Side-chain replacements in a nanobody against subtilisin inhibitor 1

The target is subtilisin inhibitor 1 from the grasses (Poaceae): MAGADPTRTSWPEVVGIPATPAVMKINHDRSDVAIEVLPDGTKVPKGFNAKRVRVFFDAKESQGLVVRTPVVG

The starting binder is a nanobody, numbered sequentially rather than by an antibody scheme: QVQLQESGGGLVQAGGSLRLSCAASGYSVSKAIMGWYRQAPGKEREFVAAIDWGGILYYADSVKGRFTISRDNAKNTVYLQMNSLKPEDTAVYYCAALIIRGGILYSYWGQGTQVTVSS

In silico complex, binder last:
Amino acid sequence: MAGADPTRTSWPEVVGIPATPAVMKINHDRSDVAIEVLPDGTKVPKGFNAKRVRVFFDAKESQGLVVRTPVVG
Amino acid sequence: QVQLQESGGGLVQAGGSLRLSCAASGYSVSKAIMGWYRQAPGKEREFVAAIDWGGILYYADSVKGRFTISRDNAKNTVYLQMNSLKPEDTAVYYCAALIIRGGILYSYWGQGTQVTVSS
């Protein structure tokens, strides 16, 4: 099973919510992707990966809010 | 490795209460996002409640005020207290652990426990 929304590539609706519900939503929608959960400002290697979603969160806040739209890549 | 075992499901009359348990082994529940999901026949699995490693609680709107998630770190167990149960709460309830290691999210699921709410 690829998840509830197996062609989805972008989650703009999770920007500004805590990383916890964001990763839960992404995992439900796309169970076939690896989710990387990273503090904002983390340098990441260049390159595209069709089976990866990076979630960047504000590590300076206790809520850990998502600061960028998570996308496949 | 990581294993989750749900218990506490059963048949209950509408308006009644039930407490589900999720016993975990192979990882500390205090270090994971621990959650409950449910799936009714013919419907997609849906989120119910979660508690993260910081103790922040999350609930689906349909269960707010009726369900309470809690964690007992000493027993490595997560609970779902379900009050004021309705027939639409009938579903198989699954425990899940979402664990971040090396920046990567891993998900682990229990086998599920049936909750049936009769009118």

All structures and binding outcomes here are computational predictions, and none has been measured.

1. The first candidate changes the binder's tyrosine 58 to valine. This CDR2 tyrosine rests against target Thr20 and Pro21. If we introduce the replacement, we see looser predicted binding than for the starting design, which remains the parent. The variant cannot be placed reliably on the target, perhaps because valine is too short to replace the ring.

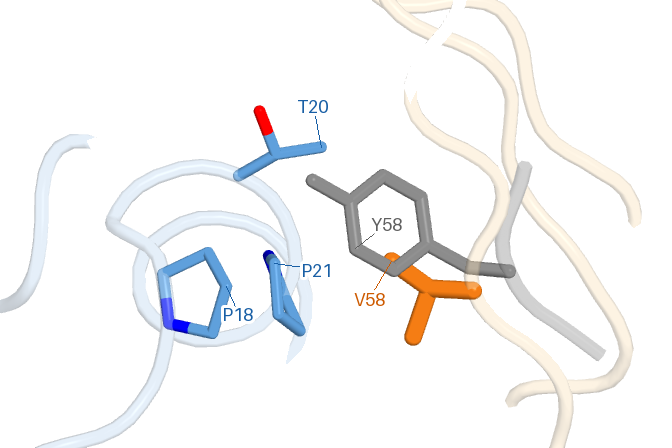
Tyrosine 58 to valine, with the old side chain in gray, the new one in orange and target Pro18, Thr20 and Pro21 in blue. Dashes in these pictures mark polar contacts in a single prediction; a bond that most other predictions lack is treated as absent in the text.

2. Also in CDR2, we change isoleucine 56 to phenylalanine. The isoleucine has no consistent contact with the target. The modelled complex binds more tightly than the parent, and this candidate becomes the new parent. Phe56 lies against target Gln63, suggesting that the larger ring reaches a loop that isoleucine misses.

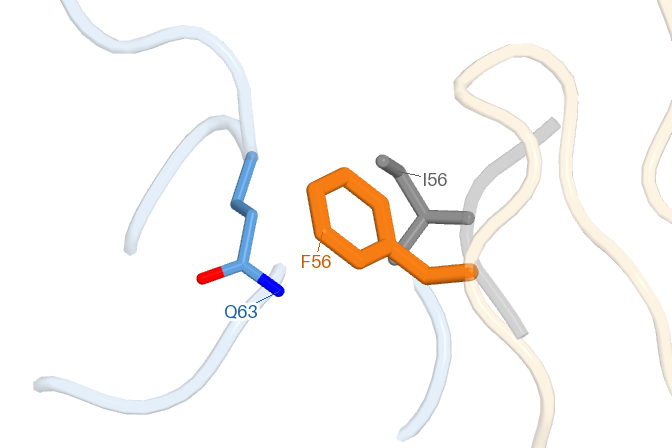
Isoleucine 56 to phenylalanine, with target Gln63.

3. In CDR1, where the parent's Ile33 touches target Thr20, we change isoleucine 33 to valine. The prediction flags this as much looser than the parent, so isoleucine stays. Val33 still touches Thr20, and binder Arg45 gains a backbone hydrogen bond to target His28, so the contacts do not explain the loss.

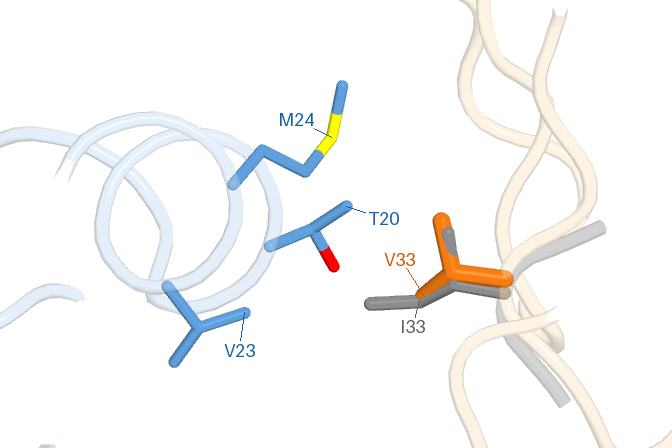
Isoleucine 33 to valine, with target Thr20, Val23 and Met24.

4. Changing phenylalanine 56 to asparagine exchanges the ring lying on target Gln63 for a small amide. The replacement compromises predicted affinity and is dropped. Asn56 only grazes target Ser62 and Gln63, although binder Tyr58 picks up target Pro18. A broad ring probably covers this loop better than either asparagine or isoleucine.

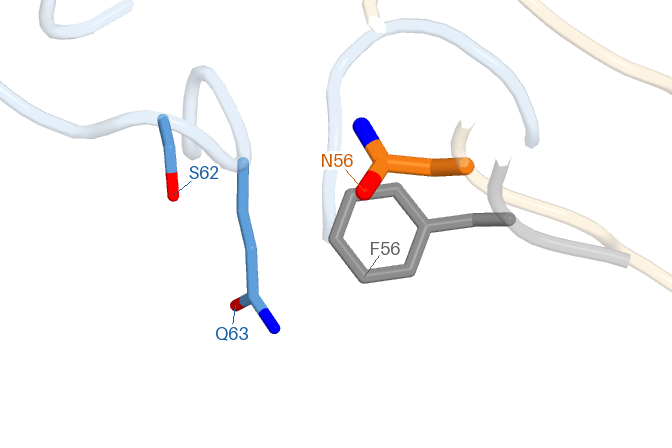
Phenylalanine 56 to asparagine, with target Ser62 and Gln63.

5. In CDR3 we change glycine 103 to asparagine. The glycine shares a backbone hydrogen bond with Val37, on a target strand. This variant is computed to bind better and becomes the parent. Asn103 keeps the bond and adds contact with target Leu38. That contact may help, or a side chain may simply restrain a loop that glycine leaves flexible.

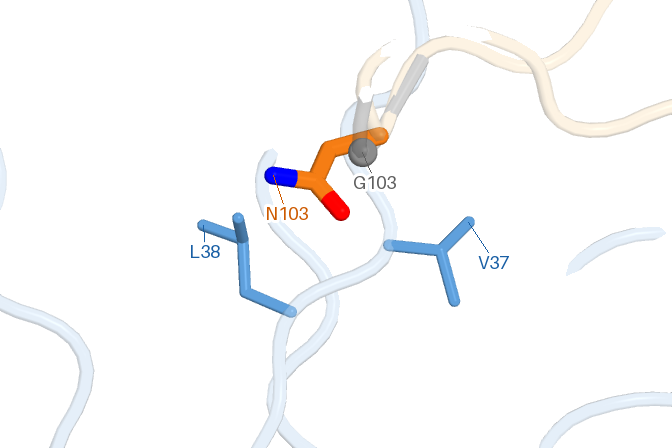
Glycine 103 to asparagine, with target Val37 and Leu38.

6. Next is asparagine 103 to threonine, at the residue now bonded to target Val37 and touching Leu38. If we introduce it, we see looser predicted binding, so asparagine stays. Thr103 keeps both interactions, but binder Phe56 loses target Ser62 and binder Leu105 loses target Asn27. Threonine branches close to the backbone, which may shift how the binder sits.

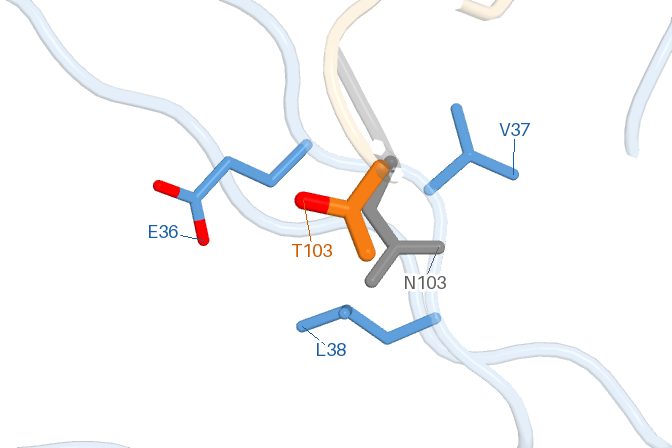
Asparagine 103 to threonine, with target Glu36, Val37 and Leu38.

7. This candidate changes isoleucine 104 to glutamate, at a CDR3 position that only brushes target Ile35 and Glu36. The modelled complex binds far less tightly than the parent, which is retained. Glu104 skims target Ala34, Ile35 and Glu36, while binder Leu105 loses target Asn27. Repulsion from the negatively charged Glu36 is a plausible cause.

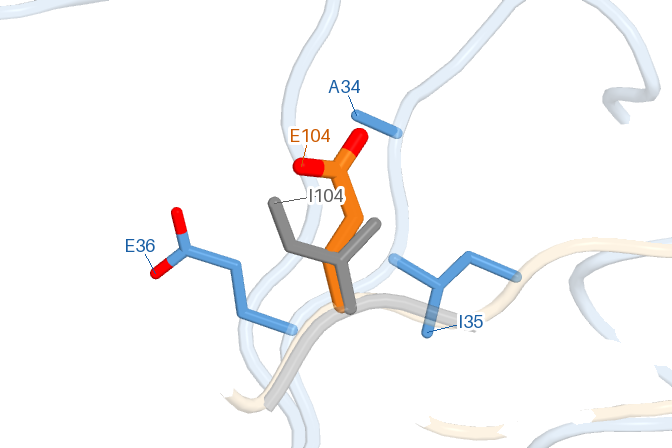
Isoleucine 104 to glutamate, with target Ala34, Ile35 and Glu36.

8. We return to tyrosine 58 to valine, in a parent whose ring covers target Pro18, Thr20 and Pro21. The prediction flags it as much looser, and tyrosine stays. Again no dependable bound arrangement emerges. Aromatic rings stack well on prolines, and valine probably cannot supply that surface.

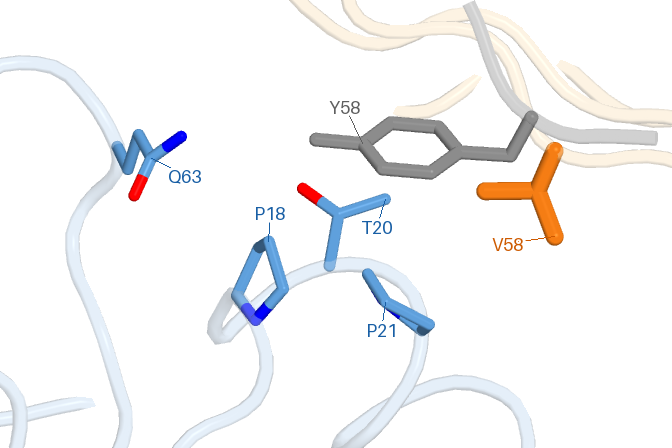
Tyrosine 58 to valine, with target Pro18, Thr20, Pro21 and Gln63.

9. In CDR3 we change leucine 98 to phenylalanine. The leucine sits against Met24 on the target helix. The replacement greatly boosts predicted affinity and is carried forward. Phe98 touches both Met24 and Asn27 of the target, while binder Leu105 gives up Asn27. The wider ring likely covers the helix more fully while remaining a nonpolar partner for methionine.

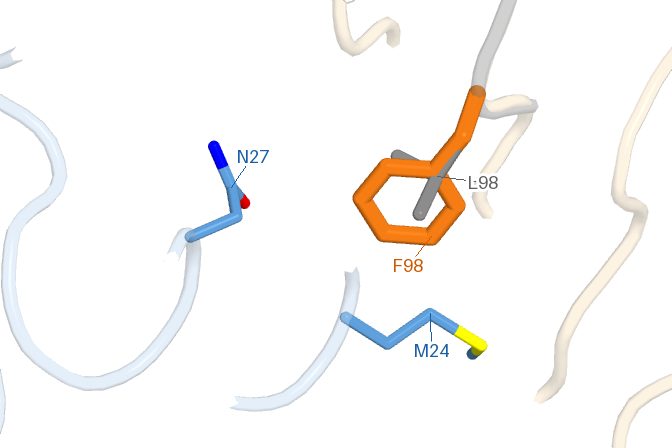
Leucine 98 to phenylalanine, with target Met24 and Asn27.

10. Changing asparagine 103 to serine shortens the residue that bonds to target Val37 and touches Leu38. The variant is computed to bind about as well as the parent, which stays unchanged. Ser103 keeps the backbone bond without touching Leu38. That contact therefore seems dispensable, and the effect of this position on loop shape may matter more.

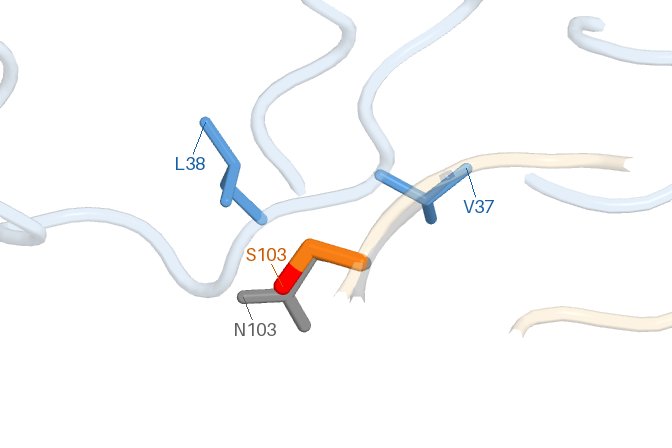
Asparagine 103 to serine, with target Val37 and Leu38.

11. Next we change isoleucine 33 to glutamine. In this parent the isoleucine touches both Thr20 and Met24 of the target. With the replacement we see far looser predicted binding, and it is dropped. The model finds no convincing placement for the variant, possibly because a longer, polar side chain suits this largely nonpolar spot poorly.

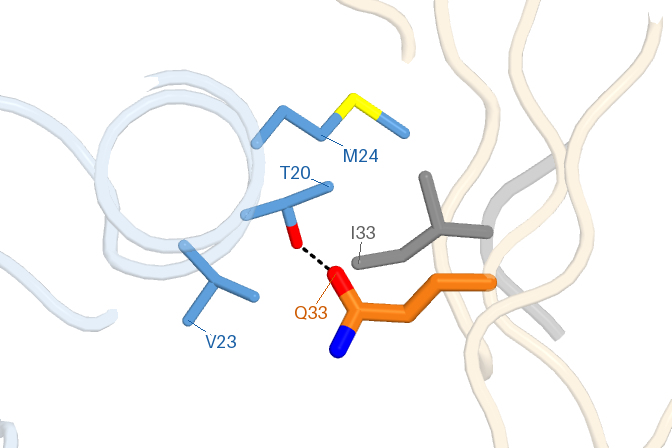
Isoleucine 33 to glutamine, with target Thr20, Val23 and Met24.

12. This candidate changes leucine 105 to lysine in CDR3. The leucine nestles against target Val23 and Ile35, and its backbone hydrogen bonds to that of Ile35. The complex is predicted to bind far less tightly than the parent, so leucine stays. The variant's bound position is uncertain, but burying a charge between two hydrophobic residues is likely costly.

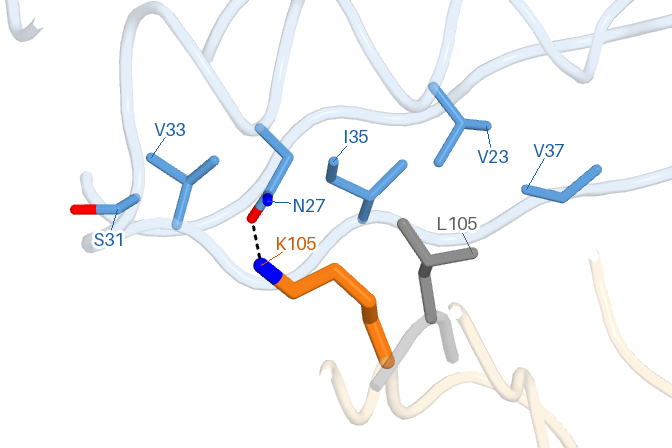
Leucine 105 to lysine, with target Val23, Asn27, Ser31, Val33, Ile35 and Val37.

13. Changing alanine 50 to serine adds a hydroxyl to a CDR2 residue that touches target Met24. The prediction flags it as looser than the parent, and it is not kept. Ser50 still meets Met24, so the penalty may come from placing a polar group against a nonpolar side chain.

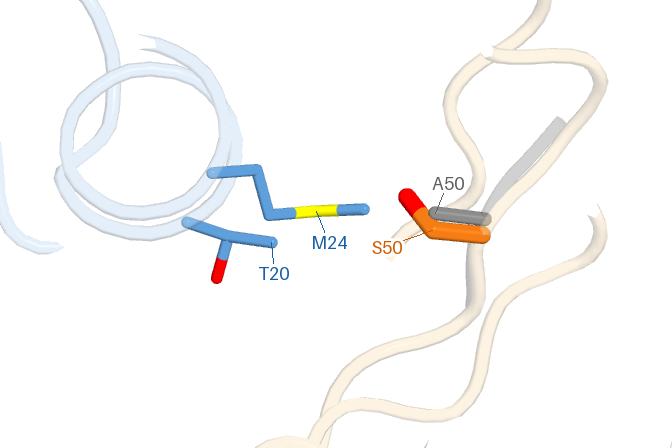
Alanine 50 to serine, with target Thr20 and Met24.

14. We revisit isoleucine 33 to valine, now that the isoleucine contacts target Met24 as well as Thr20. The replacement severely compromises predicted affinity, and the parent stands. Val33 reaches only Thr20, and binder Tyr58 loses target Pro18. The missing carbon may leave a gap against the helix, though losing Met24 cannot account for the similar result in candidate 3.

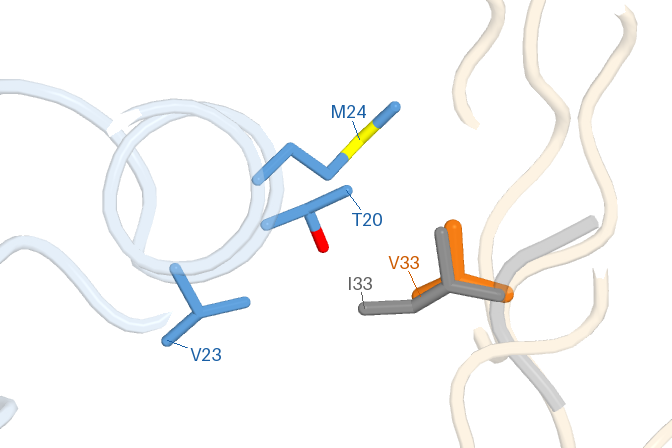
Isoleucine 33 to valine, with target Thr20, Val23 and Met24.

15. Changing isoleucine 33 to tyrosine puts a large ring where isoleucine meets target Thr20 and Met24. This variant is computed to bind far worse and is set aside. It has no trustworthy bound structure, so crowding is only an inference. Together with valine and glutamine, it suggests a site closely matched to isoleucine in size and character.

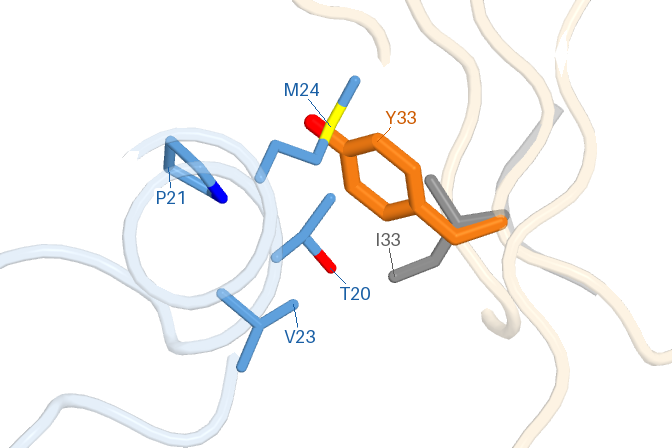
Isoleucine 33 to tyrosine, overlaid on the parent's pose, with target Thr20, Pro21, Val23 and Met24.

16. Next is leucine 105 to phenylalanine, where leucine touches target Val23 and Ile35 and bonds to the Ile35 backbone. If we introduce it, we see much looser predicted binding, so the parent is kept. Phe105 preserves those interactions and adds target Asn27, and binder Ile104 gains target Glu36. However, binder Ile33 loses target Met24 and binder Phe98 loses Asn27, so the ring may be displacing its neighbours.

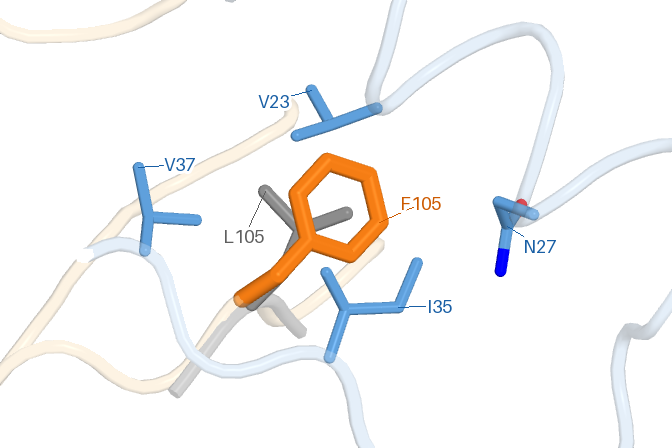
Leucine 105 to phenylalanine, with target Val23, Asn27, Ile35 and Val37.

17. Changing leucine 105 to isoleucine moves the branch point of the side chain lying on target Val23 and Ile35. The modelled complex binds far less tightly than the parent, and leucine stays. Ile105 keeps both contacts and the backbone bond, and adds target Val37. The contacts do not explain the loss, though branching nearer the backbone may fit poorly here.

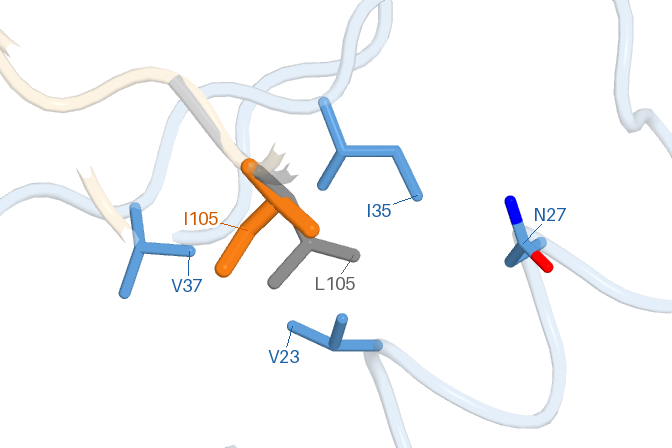
Leucine 105 to isoleucine, with target Val23, Asn27, Ile35 and Val37.

The best design overall is candidate 9, which combines isoleucine 56 to phenylalanine, glycine 103 to asparagine and leucine 98 to phenylalanine. It is predicted to bind far better than the starting design, and its interface is modelled with confidence.

Its sequence is: QVQLQESGGGLVQAGGSLRLSCAASGYSVSKAIMGWYRQAPGKEREFVAAIDWGGFLYYADSVKGRFTISRDNAKNTVYLQMNSLKPEDTAVYYCAAFIIRGNILYSYWGQGTQVTVSS

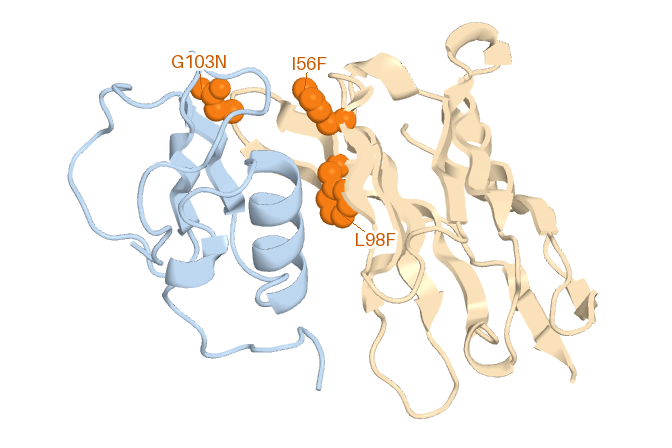
The whole final complex, with the target in pale blue, the binder in pale orange and the side chains that differ from the start as orange spheres.

Against this target, the predictions favor a close, nonpolar fit around Met24 of the helix. Binder Ile33, Ala50 and Phe98 provide it, along with framework Tyr37 and Phe47. Position 33 prefers isoleucine to every alternative tried, position 50 prefers alanine to serine, and position 98 benefits from an aromatic ring. Rings are also favored at binder position 58, over target Pro18, Thr20 and Pro21, and at position 56, against target Ser62 and Gln63. Binder Asp52 hydrogen bonds to target Thr20 and binder Ile100 touches target Val37, but these, like the framework contacts, are untested.

Along the target strand, the favored design pairs the backbones of binder residues 103 and 105 with target Val37 and Ile35. Asparagine or serine suits position 103, while position 105 appears to need the particular shape of leucine. The predictions argue against glutamate at 104, lysine at 105, polar side chains at 33 and 50, and branching next to the backbone at 103 or 105. They also discourage extra bulk at 33 or 105, even where it adds contacts.